A nanobody against a hemerythrin family protein

The target is a hemerythrin family protein from Rhodocyclales.

Target sequence: MYVAQHLIDWNSAYSIGLDEIDDQHKVLFDIINGMWASVINREKGGPLLDALDELERYTVTHFTAEETFMRSHGYSNFEAHKKQHDQFISRVRSERQSIEAGGPVSLDMINFLKDWLINHILVQDKAYAAEFKNKKLGVLGGFFSRLLRI

Starting nanobody, numbered sequentially along the chain: QVQLQESGGGLVQAGGSLRLSCTVSGRTSSLYAVGWFRQAAGKGREFVAAMSNTGIRTYHTDSVKGRFTISKDSAKNTMYLQMNSLKPEDTAVYYCAHGGILRRIVSAENVDNWGQGTQVTVSS

The two are predicted to dock like this:
Amino acid sequence: MYVAQHLIDWNSAYSIGLDEIDDQHKVLFDIINGMWASVINREKGGPLLDALDELERYTVTHFTAEETFMRSHGYSNFEAHKKQHDQFISRVRSERQSIEAGGPVSLDMINFLKDWLINHILVQDKAYAAEFKNKKLGVLGGFFSRLLRI
Amino acid sequence: QVQLQESGGGLVQAGGSLRLSCTVSGRTSSLYAVGWFRQAAGKGREFVAAMSNTGIRTYHTDSVKGRFTISKDSAKNTMYLQMNSLKPEDTAVYYCAHGGILRRIVSAENVDNWGQGTQVTVSS
């Protein structure tokens, strides 16, 4: 019997008002939920290393899109926001390296990634979106769509 | 063991539509993706479309974007490929595929389980 469990369920409280960025956040939630379910169901670790690699790569893509948007619109707190992005990527890389070297995979690590992401969205991403909420979303949507192509 | 069973192939005129189905049974990984590959006569298997286990994330190869849509009915453990505006170039055996995370399933070497294939033939 297979049981799928979600650590994070999307709801409108997570929206920052930018549809394509909201969609990117949903992708990050989906990756983290898969990792959570894999550990809860005691699945073997190979797919989990692949999922951590995917998380790192998608996070870099996502943060680059946000940073490009923030720079293009002169976001006043850009440098502090980018520093948080860099710190998260460093943490994900460190966790991947630890697991590659035989370190354990823990629910605490996955909970940390979830908590960080939720807090970052609710505080930092909403802040930049609020500064620019009157801008044309259609133009921004096209820009982000081109950046997300795989 | 994961078992994949395709259905819905057939003969169709250019410009027409078909919907392929793939029923997935057995124990699956929460991280593994499902998708579709196709193999034209004399060619290797090429990626068509895939989605994450939840169905939330999807990828389509460029030649089918806007024409093919991958979707899932979670209640029936069934994945679909809706193929619209079919072209003779779409003629192939279509295979359901399972394995690897979504990013990696785009390569046939990362597929763990294949279906038996279903023929799609698009006439001029």

Nothing here is measured; all structures and effects on binding are a model's predictions.

The first variant, S29Y+S30W+R57K, ranks lower than the starting nanobody, which is the initial baseline. It puts two aromatic rings in CDR1 and keeps a positive charge at position 57 in CDR2. Neither design is placed reliably on the target, so contacts cannot explain the difference.

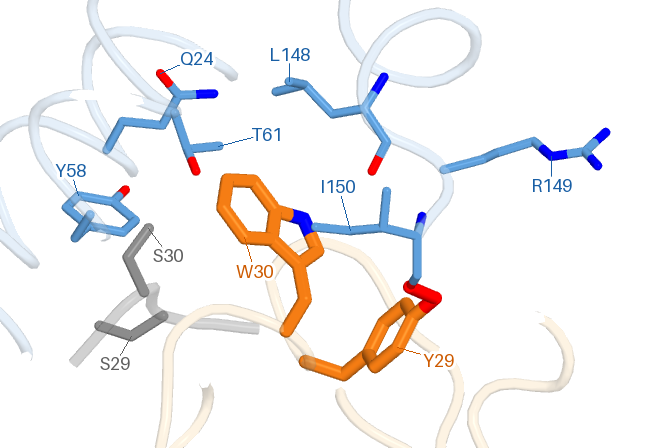
S29Y and S30W are shown with target Q24, Y58 and R149, with old side chains gray, new ones orange and target residues blue. The close-ups each come from a single predicted structure, whose polar contacts are dashed; a bond that most other predictions lack is treated as absent in the text.

S29K+S30H+R104K is predicted to impair binding. Larger polar side chains replace the CDR1 serines, and one basic residue replaces another in CDR3, but the binding position remains uncertain.

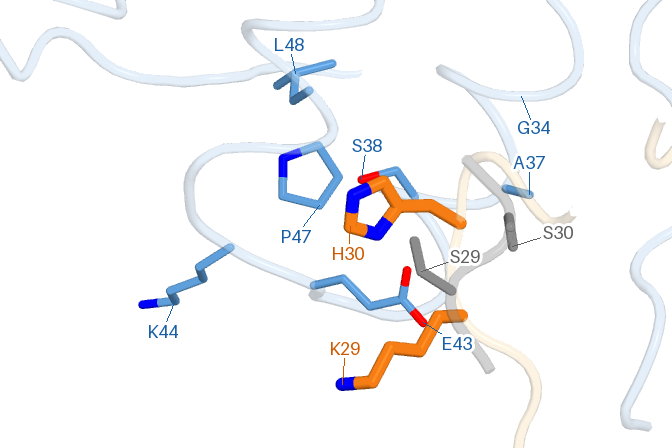
S29K and S30H are shown with target A37, S38 and E43.

S29R+S30Y is computed to be unfavorable, again without a dependable structure. All the variants that enlarge these two serines rank lower, which suggests that bulk here does little to establish an interface.

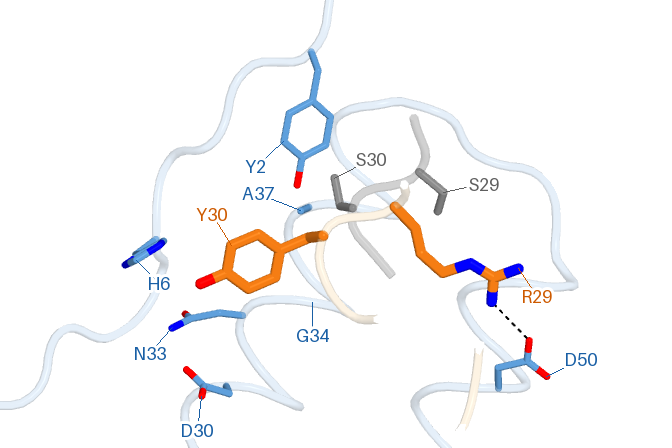
S29R and S30Y are shown with target H6, D30 and N33.

With Y32F+R57N+I101R, predicted binding is reduced. The variant removes a hydroxyl from CDR1 and a positive charge from CDR2, and adds a positive charge to CDR3. There are no trustworthy contacts to interpret.

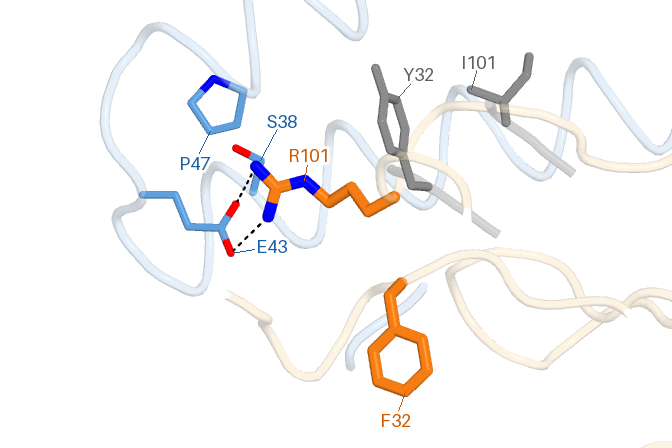
Y32F and I101R are shown with target S38, E43 and P47.

T54S+R57S+L102F ranks higher and becomes the baseline. The nanobody now has a well-defined place on the target. In CDR2, S54 rests against target H6 and N33 and hydrogen-bonds to target D30, a helix residue that S57 also engages through both side chain and backbone. Serine suits an exposed carboxylate because it offers a hydroxyl while leaving room for the backbone to approach. F102 in CDR3 makes no lasting contact, so the serines are the likelier cause, although the changes are not separated here.

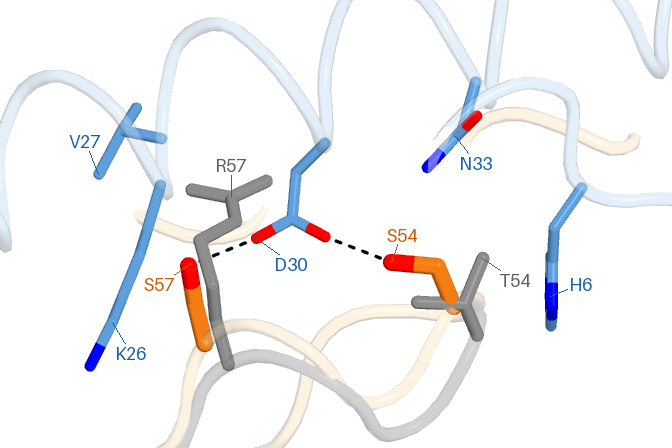
T54S and R57S are shown with target H6, D30 and N33.

S52L+V106T ranks far lower. In the baseline, S52 of CDR2 lies against target D30 and hydrogen-bonds to it, while V106 of CDR3 has no regular partner on the target. Leucine cannot supply that hydroxyl, which may be why the complex loses definition, though either change could contribute.

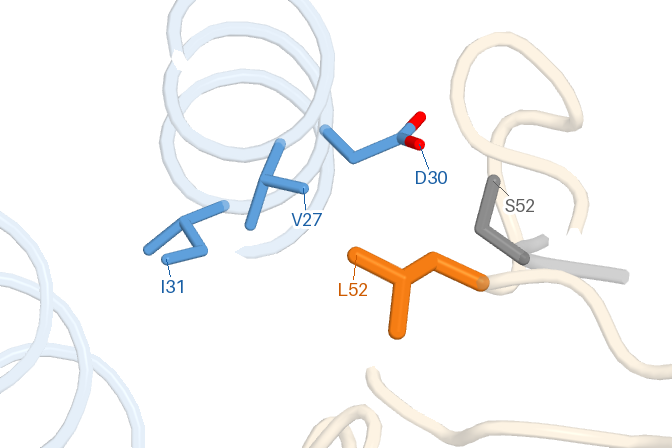
S52L is shown with target V27, D30 and I31.

S57R is predicted to impair binding severely. Restoring the original arginine removes a hydroxyl bonded to target D30, and the placement becomes uncertain again. Arginine might seem a natural partner for aspartate, but a short donor that fits closely appears to matter more here than opposite charge.

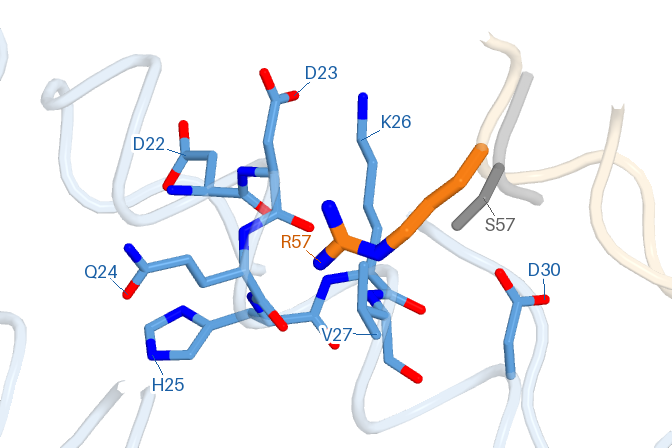
S57R is shown with target K26, V27 and D30.

For L31E+I101V, predicted binding is greatly reduced. The baseline sets L31 of CDR1 against target A51 and I101 of CDR3 against target E54, whereas the variant has no settled position. Bringing a negative charge toward an acidic stretch of helix while trimming a nonpolar contact is a plausible cost.

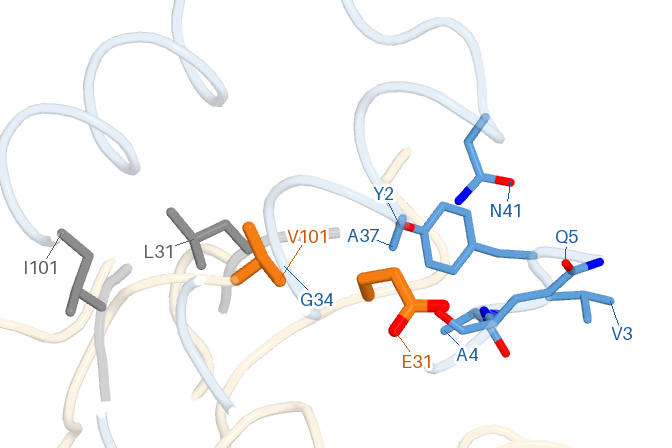
L31E and I101V are shown with target Y2, G34 and A37.

N110D, in CDR3, ranks lower. The asparagine makes no consistent contact with the target, yet the aspartate variant cannot be placed with confidence. Direct contacts do not explain this.

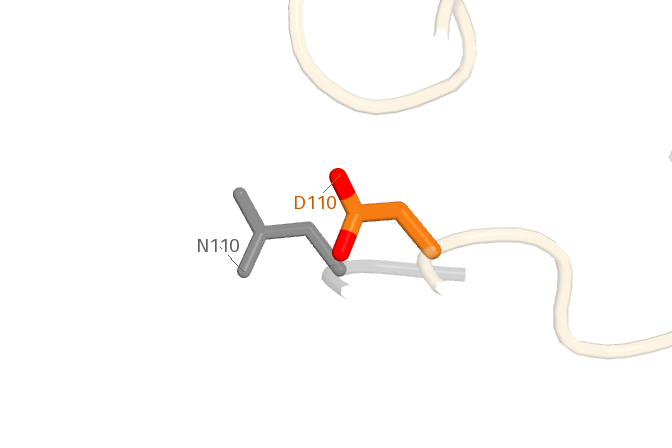
N110D is shown, with no target residue close enough to draw.

T58I is computed to be favorable and joins the baseline. Neither threonine nor isoleucine at this CDR2 position holds a contact with the target, so the effect is probably indirect. In CDR1, S29 gains a hydrogen bond to target E43, and L31 gains contacts with target S38 and P47. Binder S54 meanwhile stops packing against target N33.

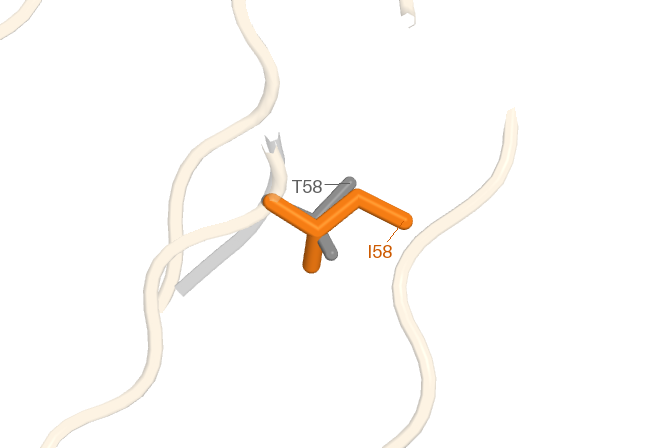
T58I is shown, with no target residue close enough to draw.

S52L on its own is computed to be strongly unfavorable. The serine's hydrogen bond to target D30 is removed and no clear arrangement takes its place. In this baseline, the leucine is enough to cause a large drop without V106T.

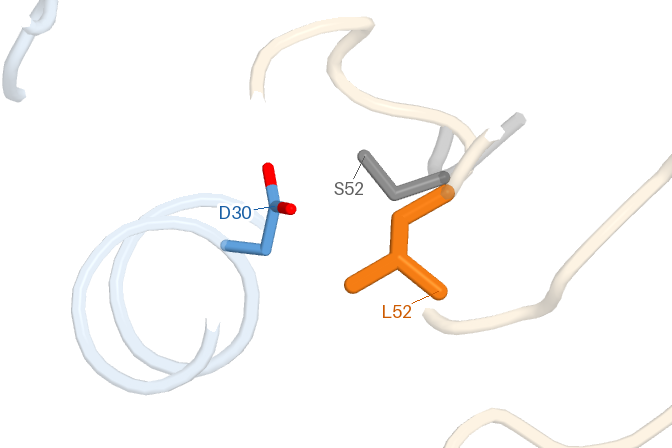
S52L is shown with target D30.

S29A sharply reduces predicted binding. Alanine lacks the hydroxyl with which binder S29 reaches E43 in a target loop, and the placement becomes unreliable. That bond may help secure CDR1 in this arrangement.

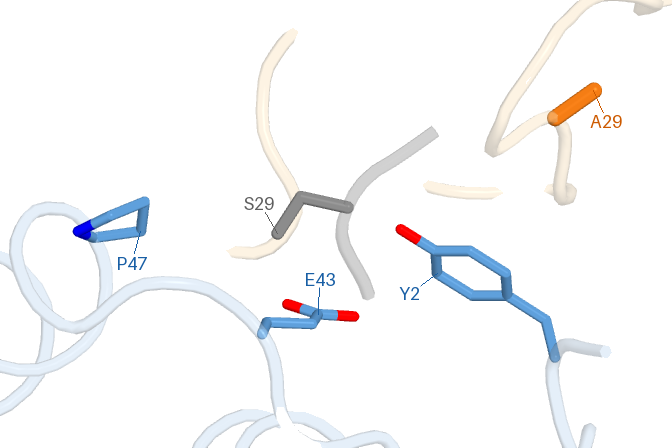
S29A is shown with target Y2, E43 and P47.

S52L+G100T is predicted to improve binding greatly, and both changes enter the baseline. The nanobody shifts on the target. L52 gives up the serine's hydrogen bond but lies against target V27 as well as D30, finding a nonpolar partner. Binder N53 gains a hydrogen bond to the backbone of target D30, while binder S54 adds one from its own backbone to D30 and another to target N33. In CDR1, S29 releases target E43, and L31 leaves target S38 and P47.

Since S52L alone ranks far lower on the same baseline, its fate depends on G100T. Yet T100 in CDR3 makes no persistent target contact. Replacing a flexible glycine may reshape or stiffen the loop so that the leucine can be accommodated, but G100T is not tested alone, and whether the leucine adds anything is unknown.

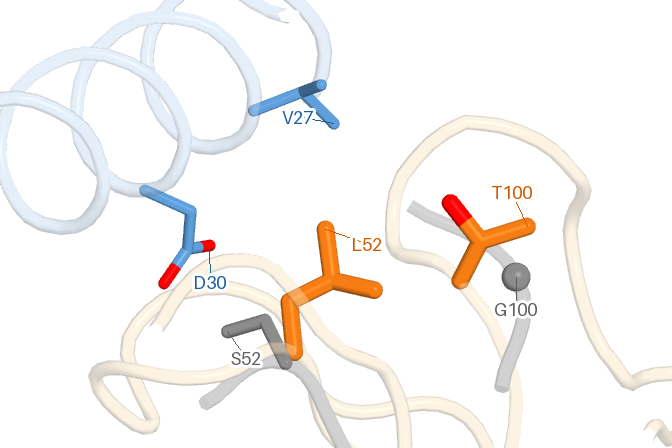
S52L and G100T are shown with target V27 and D30.

Y59K ranks far lower. Y59 in CDR2 only grazes target V27, so lost contact hardly explains why the complex becomes ill-defined. The ring may support the nanobody's own structure.

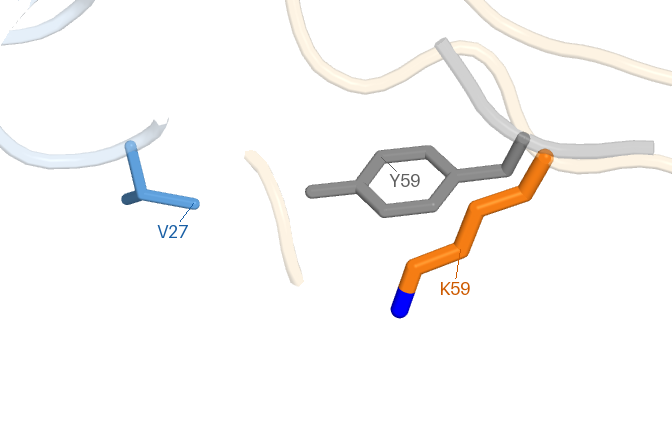
Y59K is shown with target V27.

With L31P, predicted binding falls steeply. Binder L31 now fits against target I31, G34 and A51, a nonpolar patch whose small residues leave room for a leucine. Proline has less reach and constrains the backbone, either of which could account for the variant's uncertain placement.

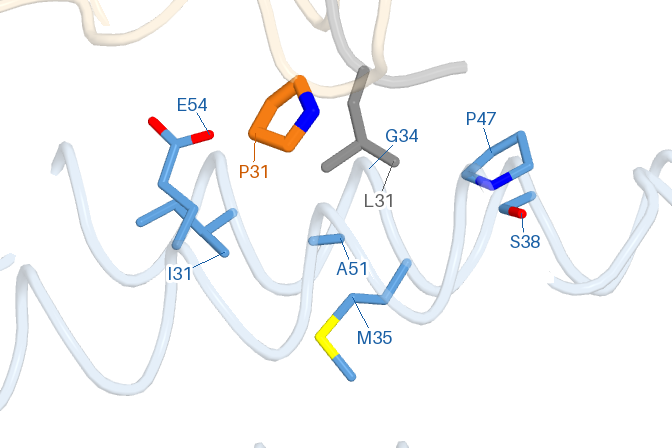
L31P is shown with target I31, G34 and A51.

I56L is computed to be highly unfavorable. I56 in CDR2 nestles among target D9, W10, K26 and F29, with its backbone hydrogen-bonded to target D30. Leucine has the same size but branches farther from the backbone, and it yields no reliable complex. The site appears to select for shape as well as hydrophobicity.

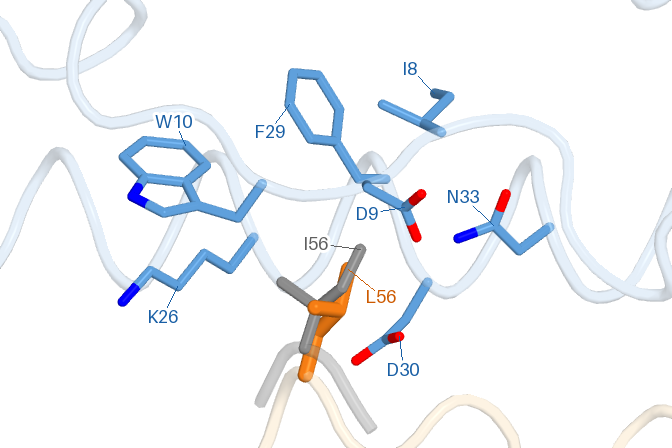
I56L is shown with target D9, W10, K26 and F29.

S57N+Y59L+I101E is predicted to impair binding severely, and the nanobody loses its defined position. The changes remove the S57 hydroxyl that bonds to target D30 and the backbone of target V27, replace the Y59 ring, and put a carboxylate where I101 meets target D30 and I31. Repulsion from D30 is plausible, but the loss cannot be assigned to one change.

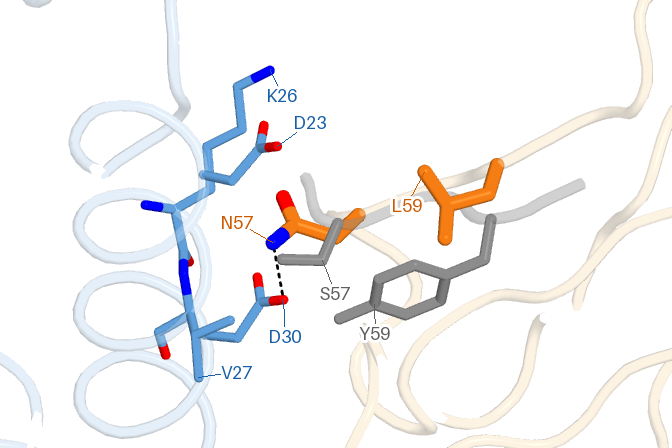
S57N and Y59L are shown with target K26, V27 and D30.

The best design overall carries S52L+T54S+R57S+T58I+G100T+L102F and ranks far higher than the start.

Final sequence: QVQLQESGGGLVQAGGSLRLSCTVSGRTSSLYAVGWFRQAAGKGREFVAAMLNSGISIYHTDSVKGRFTISKDSAKNTMYLQMNSLKPEDTAVYYCAHGTIFRRIVSAENVDNWGQGTQVTVSS

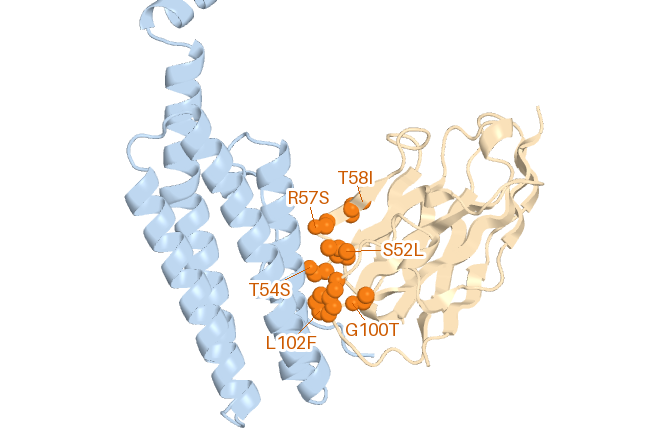
The final complex is shown with the target pale blue, the binder pale orange and side chains that differ from the start as orange spheres.

The predictions favor a binder that surrounds target D30 with neutral hydrogen-bond donors. CDR2 supplies them through the side chains of N53, S54 and S57 and the backbone of residues 54 to 57, with a small serine clearly preferred to arginine at 57. Around this polar center they favor well-fitted nonpolar side chains: isoleucine at 56 against target W10 and F29, leucine at 31 against target I31, G34 and A51, and isoleucine at 101 against target D30 and I31. In the final model, binder F102 also rests on target E54, and binder S30 hydrogen-bonds to target N41 and E43.

Residues with little or no contact matter too. Isoleucine is favored at binder position 58 and tyrosine at 59, and leucine at 52 is favorable only in the variant with threonine at 100. The predictions argue against proline at 31, leucine at 56, lysine at 59 and aspartate at 110, and, less certainly because they come with other changes, against glutamate at 31 or 101.